The target is the large ribosomal subunit protein uL22c from Glaucocystis: MIKKPVVKDNVVEVKATLRYLRTSPYKVQRILDQIRGRSYAEALMILMMLPYRASRLVLKLLLSAIANAKNRLNLNDPTQLIVNKTYVDQAPDFKRFRARARGRGYPIQKPSCHITIILECTK

The starting nanobody, numbered sequentially rather than by an antibody scheme: QVQLQESGGGLVQAGGSLRLTCALSERGSSILLTGWFRQPPGKEREFVASLIFSIGAPHYTDSVKGRFTISRDNAENTLYLQMNSLKTEDTAVYYCAAAAPDESDDDDLDLYWGQGTQVTVSS

A model of the two together, with the target as the first chain:
Amino acid sequence: MIKKPVVKDNVVEVKATLRYLRTSPYKVQRILDQIRGRSYAEALMILMMLPYRASRLVLKLLLSAIANAKNRLNLNDPTQLIVNKTYVDQAPDFKRFRARARGRGYPIQKPSCHITIILECTK
Amino acid sequence: QVQLQESGGGLVQAGGSLRLTCALSERGSSILLTGWFRQPPGKEREFVASLIFSIGAPHYTDSVKGRFTISRDNAENTLYLQMNSLKTEDTAVYYCAAAAPDESDDDDLDLYWGQGTQVTVSS
């Protein structure tokens, strides 16, 4: 549970992060661009309608951020929550070698990322 | 795994009412988000209403606000869509949807869809 939200002048922020997700940061960035600045309700609708696996990861993160906001702010009606900030950080690629006879394997770079959503609530 | 079964569709005159029911599987307690979507003839599937289980807050597309009510029976794992003052443009196949964590990878969120129920509103 996030202990304290960030507060500035009747604005409260609640953050949620998923780390080391095995997905391309570029795919995630395009999805985050579609929800930035929208109400949580609009963001949910967008994420449910998109057919991508990465959108489901973002949806899970958004639901976690909403639950954090409810717990920290004792909200009964989260309609005032706005997706204020979203960002993705590139995590180090992990090189994997596929098992091969006679050393014919080659490195496979698997992209990974950290995804952050910050919700704000205005009172 | 989550299984969804819609019922309650049918033919109704404009101005009439129908109540759609979505029975959720016994694993419905892991569900984070449910909703109703519809696909009008010859058009893409569109959002109708959603309900976040952790906070109980409903959301509606603008065209159904004040006419449709989404609700949940806490004891029965059942989702309802009460549709009043039906219009011919409400004619569509209605789908129940749910989002729940993937059993094998809790970083993933899976979307589950019902088979759909036809609603036809005649003038």

All structures and outcomes here are computed, not measured, so real binding may differ.

## Candidate 1: two CDR3 aspartates

D106->W with D108->E is probably indistinguishable from the starting design in predicted affinity. The binder's D106 makes a backbone hydrogen bond to target K60, which tryptophan only grazes. E108 keeps the salt bridge to target R53 and also leans against R53 and L57. Neither replacement is kept.

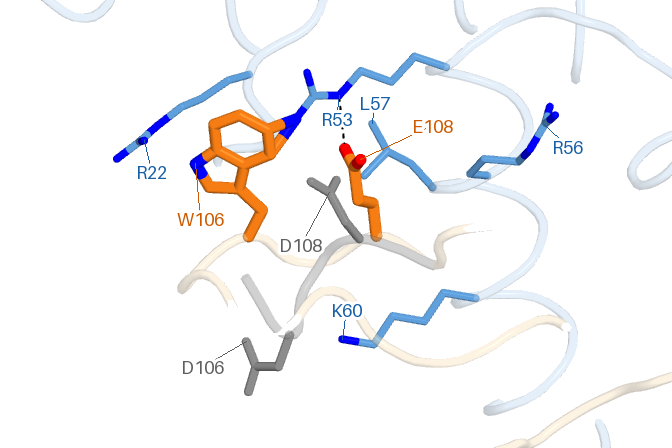
D106->W and D108->E near target R53, L57 and K60, with old side chains gray, new ones orange and target residues blue. In every panel, a dashed line is a polar contact in that particular model; the text follows the consensus of the predictions, so the two can differ.

## Candidate 2: position 111

L111->D is predicted to hurt binding. This CDR3 leucine rests against target M48 and R56, and with aspartate the complex can't be modelled reliably. A nearby arginine might seem to invite an acid, but a charge is probably a poor substitute for nonpolar contact with methionine. L111 stays.

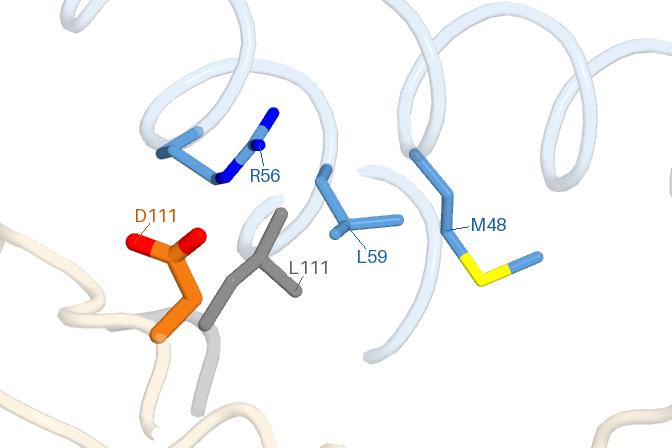
L111->D beside target M48, R56 and L59.

## Candidate 3: positions 106 and 111

D106->P with L111->V raises predicted affinity and becomes the baseline. Proline gives up the hydrogen bond to target K60, while valine still reaches target M48 and R56. Elsewhere, binder L33, F37 and S50 all settle against target M45. The smaller valine may allow closer seating, or proline may stiffen CDR3, but their effects can't be separated.

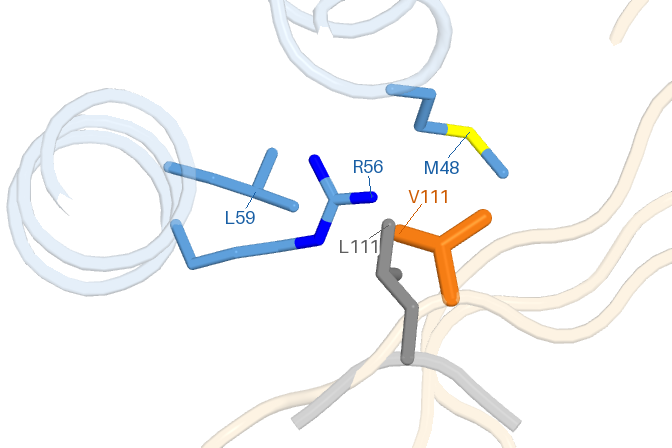
L111->V beside target M48, R56 and L59.

## Candidate 4: CDR2 and both ends of CDR3

The combination of S50->R, A57->I, A97->L and D110->K is predicted to bind more loosely than the baseline and is dropped. R50 shifts from target M45 to A41 and L44, I57 meets target P78, and L97 skims target M48 just as alanine does.

Binder D110 forms a salt bridge with target R56, so lysine puts two positive charges together. That repulsion is a plausible cause, as is crowding by R50, since binder L33 loses target M45 and binder H59 loses target A41.

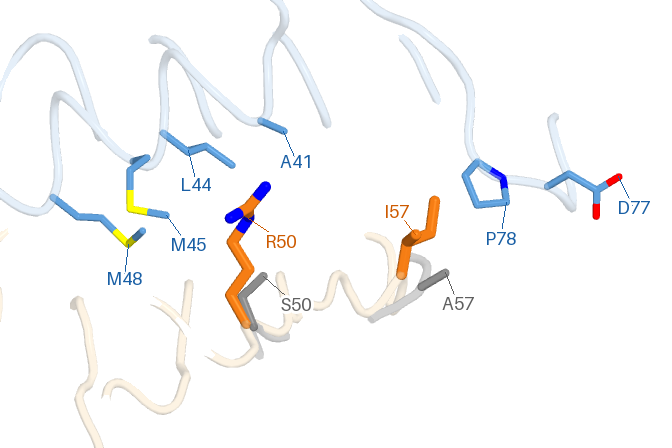
S50->R and A57->I near target A41, L44, M45 and P78, with the old binder laid onto the new pose.

## Candidate 5: positions 52 and 110

I52->S with D110->W is expected to hurt binding badly, and the baseline stands. Serine removes the CDR2 bulk lying against target Y40 and L44, while tryptophan puts a large ring in place of target R56's acidic partner. No dependable pose emerges to show which matters more.

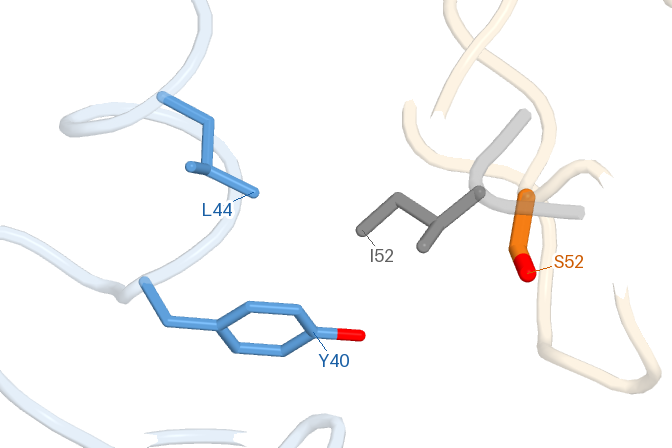
I52->S near target Y40 and L44, with the variant laid onto the earlier design's pose.

## Candidate 6: positions 55 and 110

I55->K with D110->N leaves predicted affinity near baseline and isn't kept. The binder loses both I55's contact with target I66 and P78 and the salt bridge to target R56, with no lasting contact in their place. Both interactions look dispensable, so the missing bridge alone probably doesn't explain candidates 4 and 5.

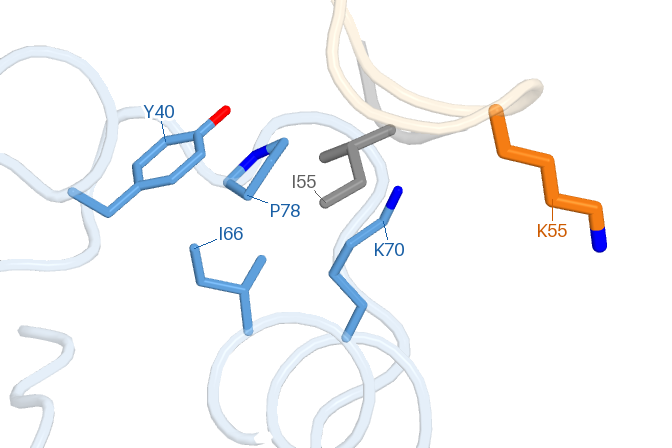
I55->K near target I66, K70 and P78.

## Candidate 7: position 59

H59->S is expected to bind about as tightly as the baseline. The CDR2 histidine sits against target A41, whereas serine only brushes A41 and T79. Binder A57 picks up target P78, and D110's salt bridge disappears, again without apparent cost. H59 stays.

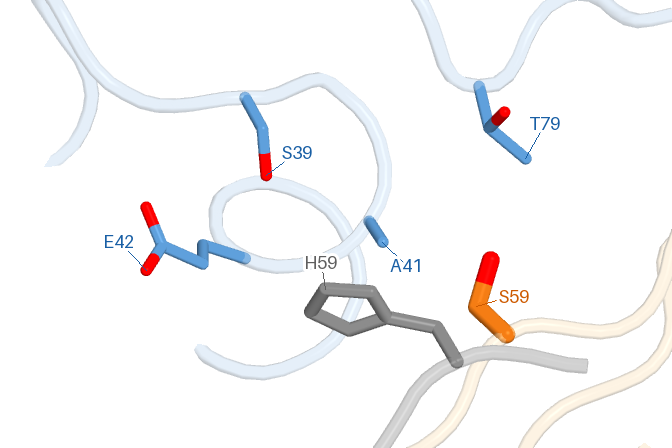
H59->S near target A41 and T79.

## Candidate 8: along CDR3

Together, A97->P, D108->L, L109->F and V111->T are predicted to weaken binding sharply and are discarded. P97 meets target M48, and L108 lies against target R53 and L57. Phenylalanine at 109 keeps target L59 but trades K60 for L63. T111 hydrogen bonds to the backbone of target M48 but loses R56, and binder F37 comes away from M48.

Even a new salt bridge from binder D107 to target K60 doesn't compensate. Disturbed nonpolar packing at 109 and 111 is one possible cause, though proline could also distort the base of the loop.

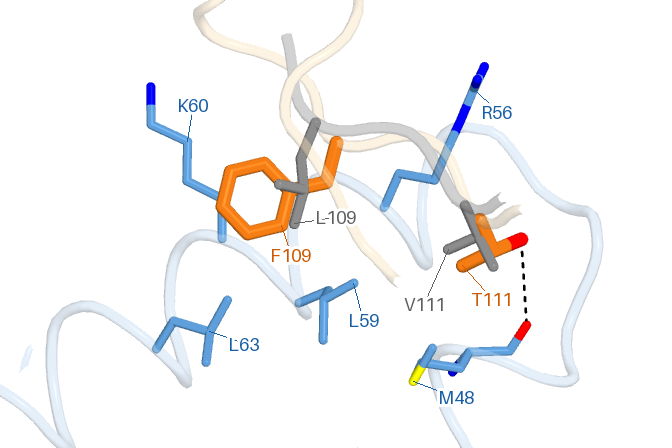
L109->F and V111->T near target M48, R56, L59, K60 and L63.

## Candidate 9: position 55

I55->E keeps predicted affinity at baseline and isn't adopted. It exchanges nonpolar contact with target I66 and P78 for a salt bridge to target K70. Since lysine is also tolerated here, this CDR2 position probably has little preference for charge.

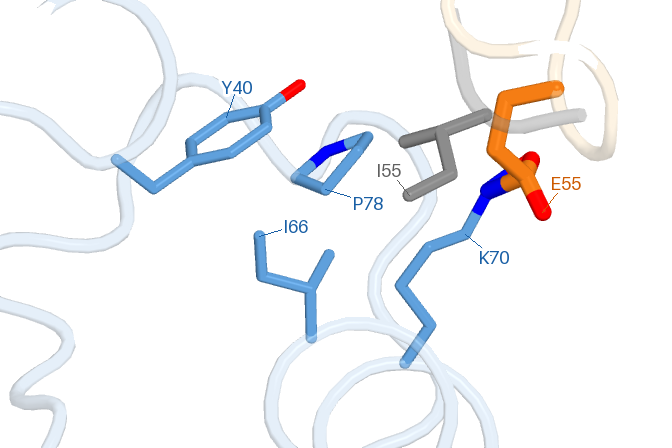
I55->E near target I66, K70 and P78.

## Candidate 10: position 111

V111->A is predicted to bind more loosely than the baseline, so valine stays. Alanine still touches target M48 but no longer reaches R56, and binder F37 loses M48, as in candidate 8. This single replacement suggests that 111 needs enough nonpolar bulk to span both target residues and support the neighboring framework contact.

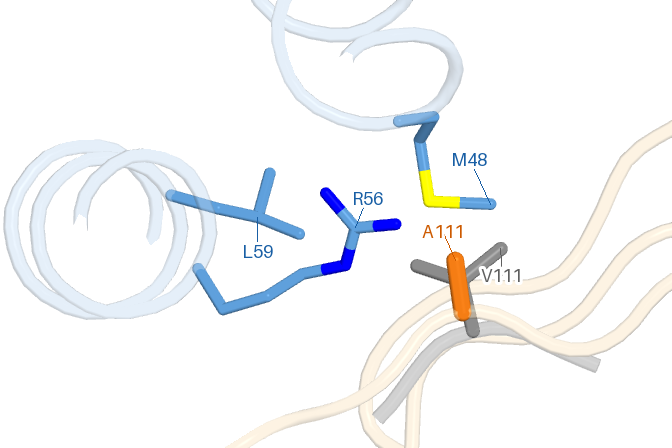
V111->A beside target M48, R56 and L59.

## Candidate 11: two CDR2 isoleucines

I52->S with I55->L seems not to matter for predicted binding, and neither is kept. Serine lets go of target Y40 and L44, while leucine holds target I66 and swaps P78 for A67. Tolerance of I52->S here points to D110->W as the likelier problem in candidate 5, unless L55 is compensating.

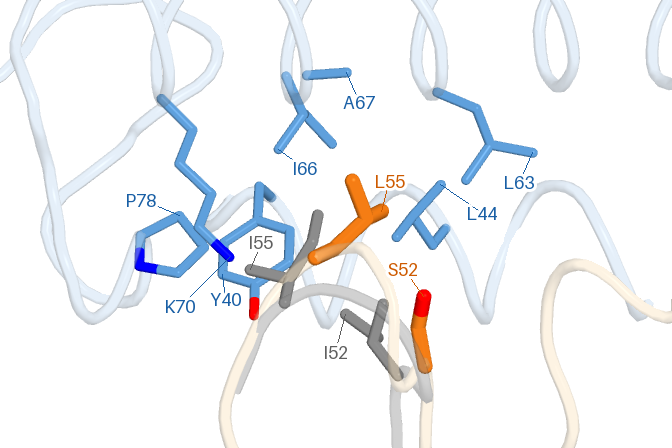
I52->S and I55->L near target Y40, L44, I66, A67 and P78.

## Candidate 12: position 108

D108->A raises predicted affinity and becomes the baseline. By now the aspartate only grazes target R53, whereas alanine nestles against target R56. The rest of CDR3 adjusts: D105 forms a salt bridge with target R53, P106 takes over from D107 in making a backbone hydrogen bond to target K60, and D107 meets target L21. Removing an underused charge from this acidic loop plausibly lets its neighbors fit better.

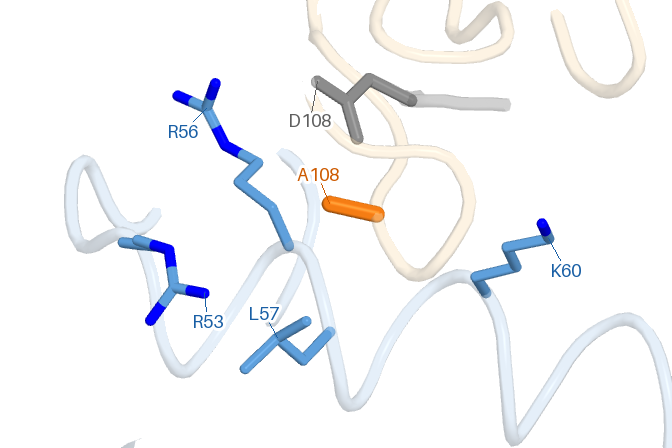
D108->A near target R53, R56 and K60.

## Candidate 13: positions 54 and 107

S54->K with D107->H is probably indistinguishable from the baseline in predicted binding and isn't kept. Lysine loses serine's faint contact with target A67 and K70. Histidine at 107 touches target L18 instead of L21, so it may simply exchange one strand leucine for another.

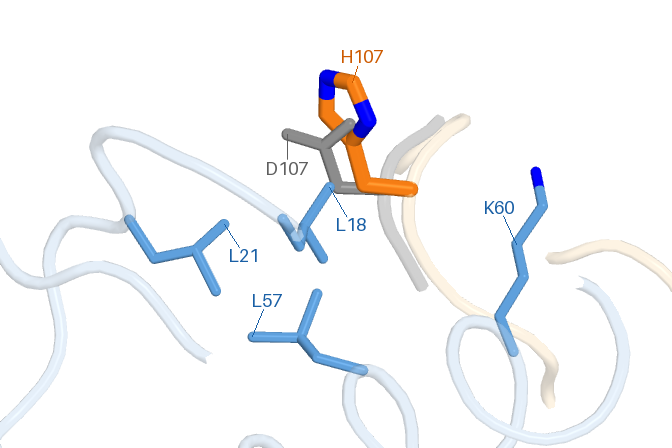
D107->H near target L18 and L21.

## Candidate 14: two leucines

L33->I with L109->K is predicted to hurt binding severely, and both leucines stay. In CDR1, isoleucine holds target L44 and M48 but loses L63. In CDR3, L109 lies against target L59 and K60 and shares a backbone hydrogen bond with R56, all of which lysine abandons.

The loop's contacts with target R53 and L21 go too, as does P106's bond to K60, although binder E103 gains a salt bridge there. A lysine between target R56 and K60 may push the loop away, but L33->I could share the blame.

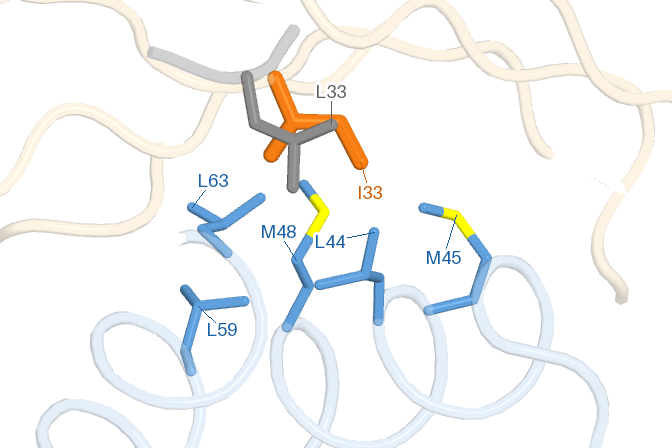
L33->I near target L44, M48 and L63.

## Candidate 15: all three CDRs

The set S29->D, P58->K, D102->S and D107->H raises predicted affinity, and all four carry forward. Binder positions 29, 58 and 102 have no lasting target contact before or after, and H107 touches target L21 just as aspartate does. The contacts don't explain the gain, and D107->H brings no clear benefit in candidate 13.

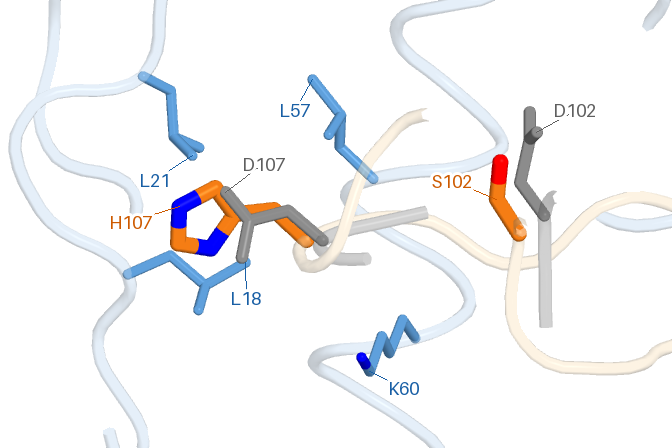
D107->H and D102->S, with target L18, L21 and K60.

## Candidate 16: CDR2 and CDR3

Combining S50->D, I52->M, D105->G and L109->G is expected to loosen binding greatly, leaving no reliable pose, so the baseline stands. S50->D introduces a charge where the binder meets target M45, and I52->M alters the side chain facing target Y40 and L44. The glycines remove the acid paired with target R53 and the leucine against target L59 and K60, and likely make CDR3 floppier. Every candidate that replaces L109 fares far worse, though none changes it alone.

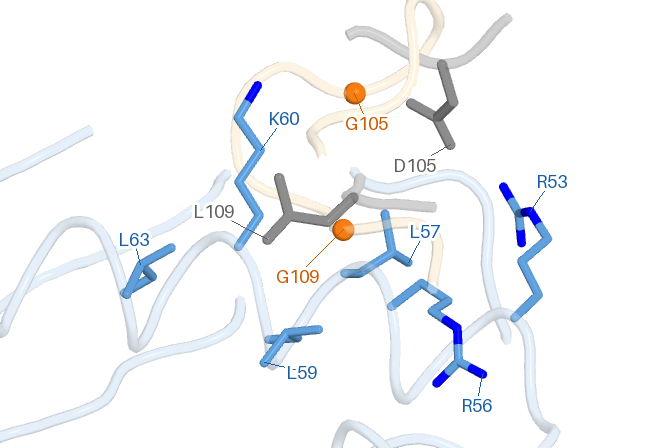
D105->G and L109->G near target R53, R56, L59 and K60, with the variant laid onto the earlier design's pose.

## Candidate 17: position 32

L32->Q makes little difference to predicted binding and isn't adopted. The CDR1 leucine rests on target L63, which glutamine hardly reaches. Binder L33 picks up that contact, which may cover the loss.

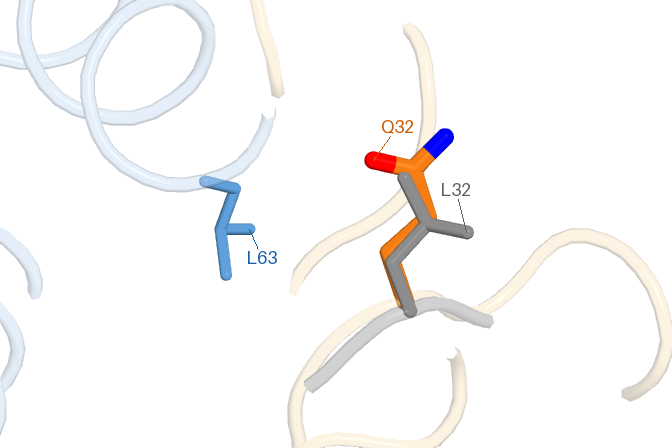
L32->Q beside target L63.

## Candidate 18: position 57

A57->L keeps predicted affinity at baseline, so alanine stays. Leucine turns a glancing contact with target Y40 into a full one and adds target P78. However, binder I52 and H59 lose their packing against Y40, I52 meets target L63, and binder L33 leaves target M45. The added bulk appears to redistribute contacts without improving the fit.

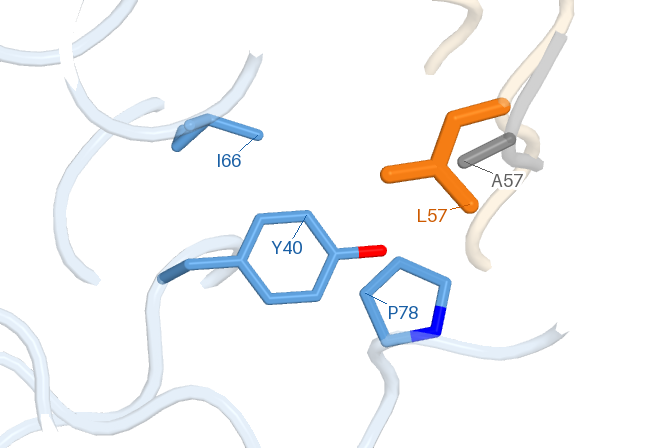
A57->L near target Y40, I66 and P78.

## What the predictions favor

The best design is candidate 15, which carries S29->D, P58->K, D102->S, D106->P, D107->H, D108->A and L111->V. It is predicted to bind far better than the start, with a confidently modelled interface.

Its sequence: QVQLQESGGGLVQAGGSLRLTCALSERGDSILLTGWFRQPPGKEREFVASLIFSIGAKHYTDSVKGRFTISRDNAENTLYLQMNSLKTEDTAVYYCAAAAPSESDPHALDVYWGQGTQVTVSS

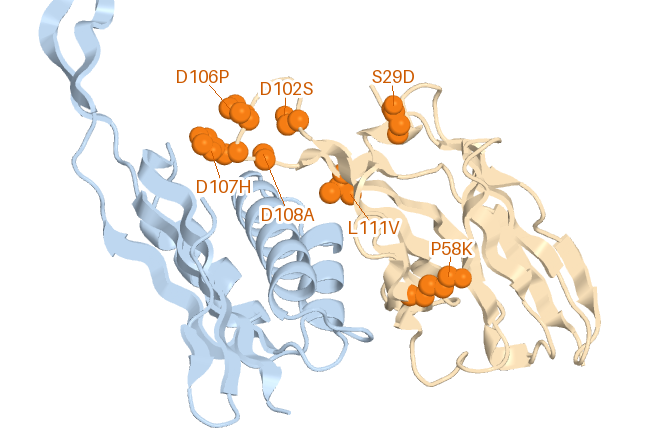
The final complex, with the target pale blue, the binder pale orange and side chains that differ from the start as orange spheres.

The predictions favor nonpolar cover for the target's helical patch of L44, M45, M48 and M49. Binder L33 and framework residues F37, F47 and W113 supply it, though the framework positions are never varied. Keep binder 50 small and uncharged beside target M45, since both charged replacements occur in losing combinations.

The clearest preference is for a medium-sized hydrophobic side chain at binder 111, spanning target M48 and R56. Valine suits it, while alanine and aspartate lower predicted affinity. Leucine is the safest choice at 109, against target L59 and K60.

On the basic stretch from target R53 to K60, placement seems to matter more than the number of acids. The favored CDR3 has D105 paired with R53, a backbone hydrogen bond from P106 to K60, and a small alanine at 108 against R56. Position 110 tolerates asparagine, but lysine and tryptophan are best avoided there.

Binder 32, 54, 55, 57 and 59 accept some variation with little predicted effect. Extra contacts or salt bridges at these positions look less valuable than preserving the packing around target M48, R56 and L59.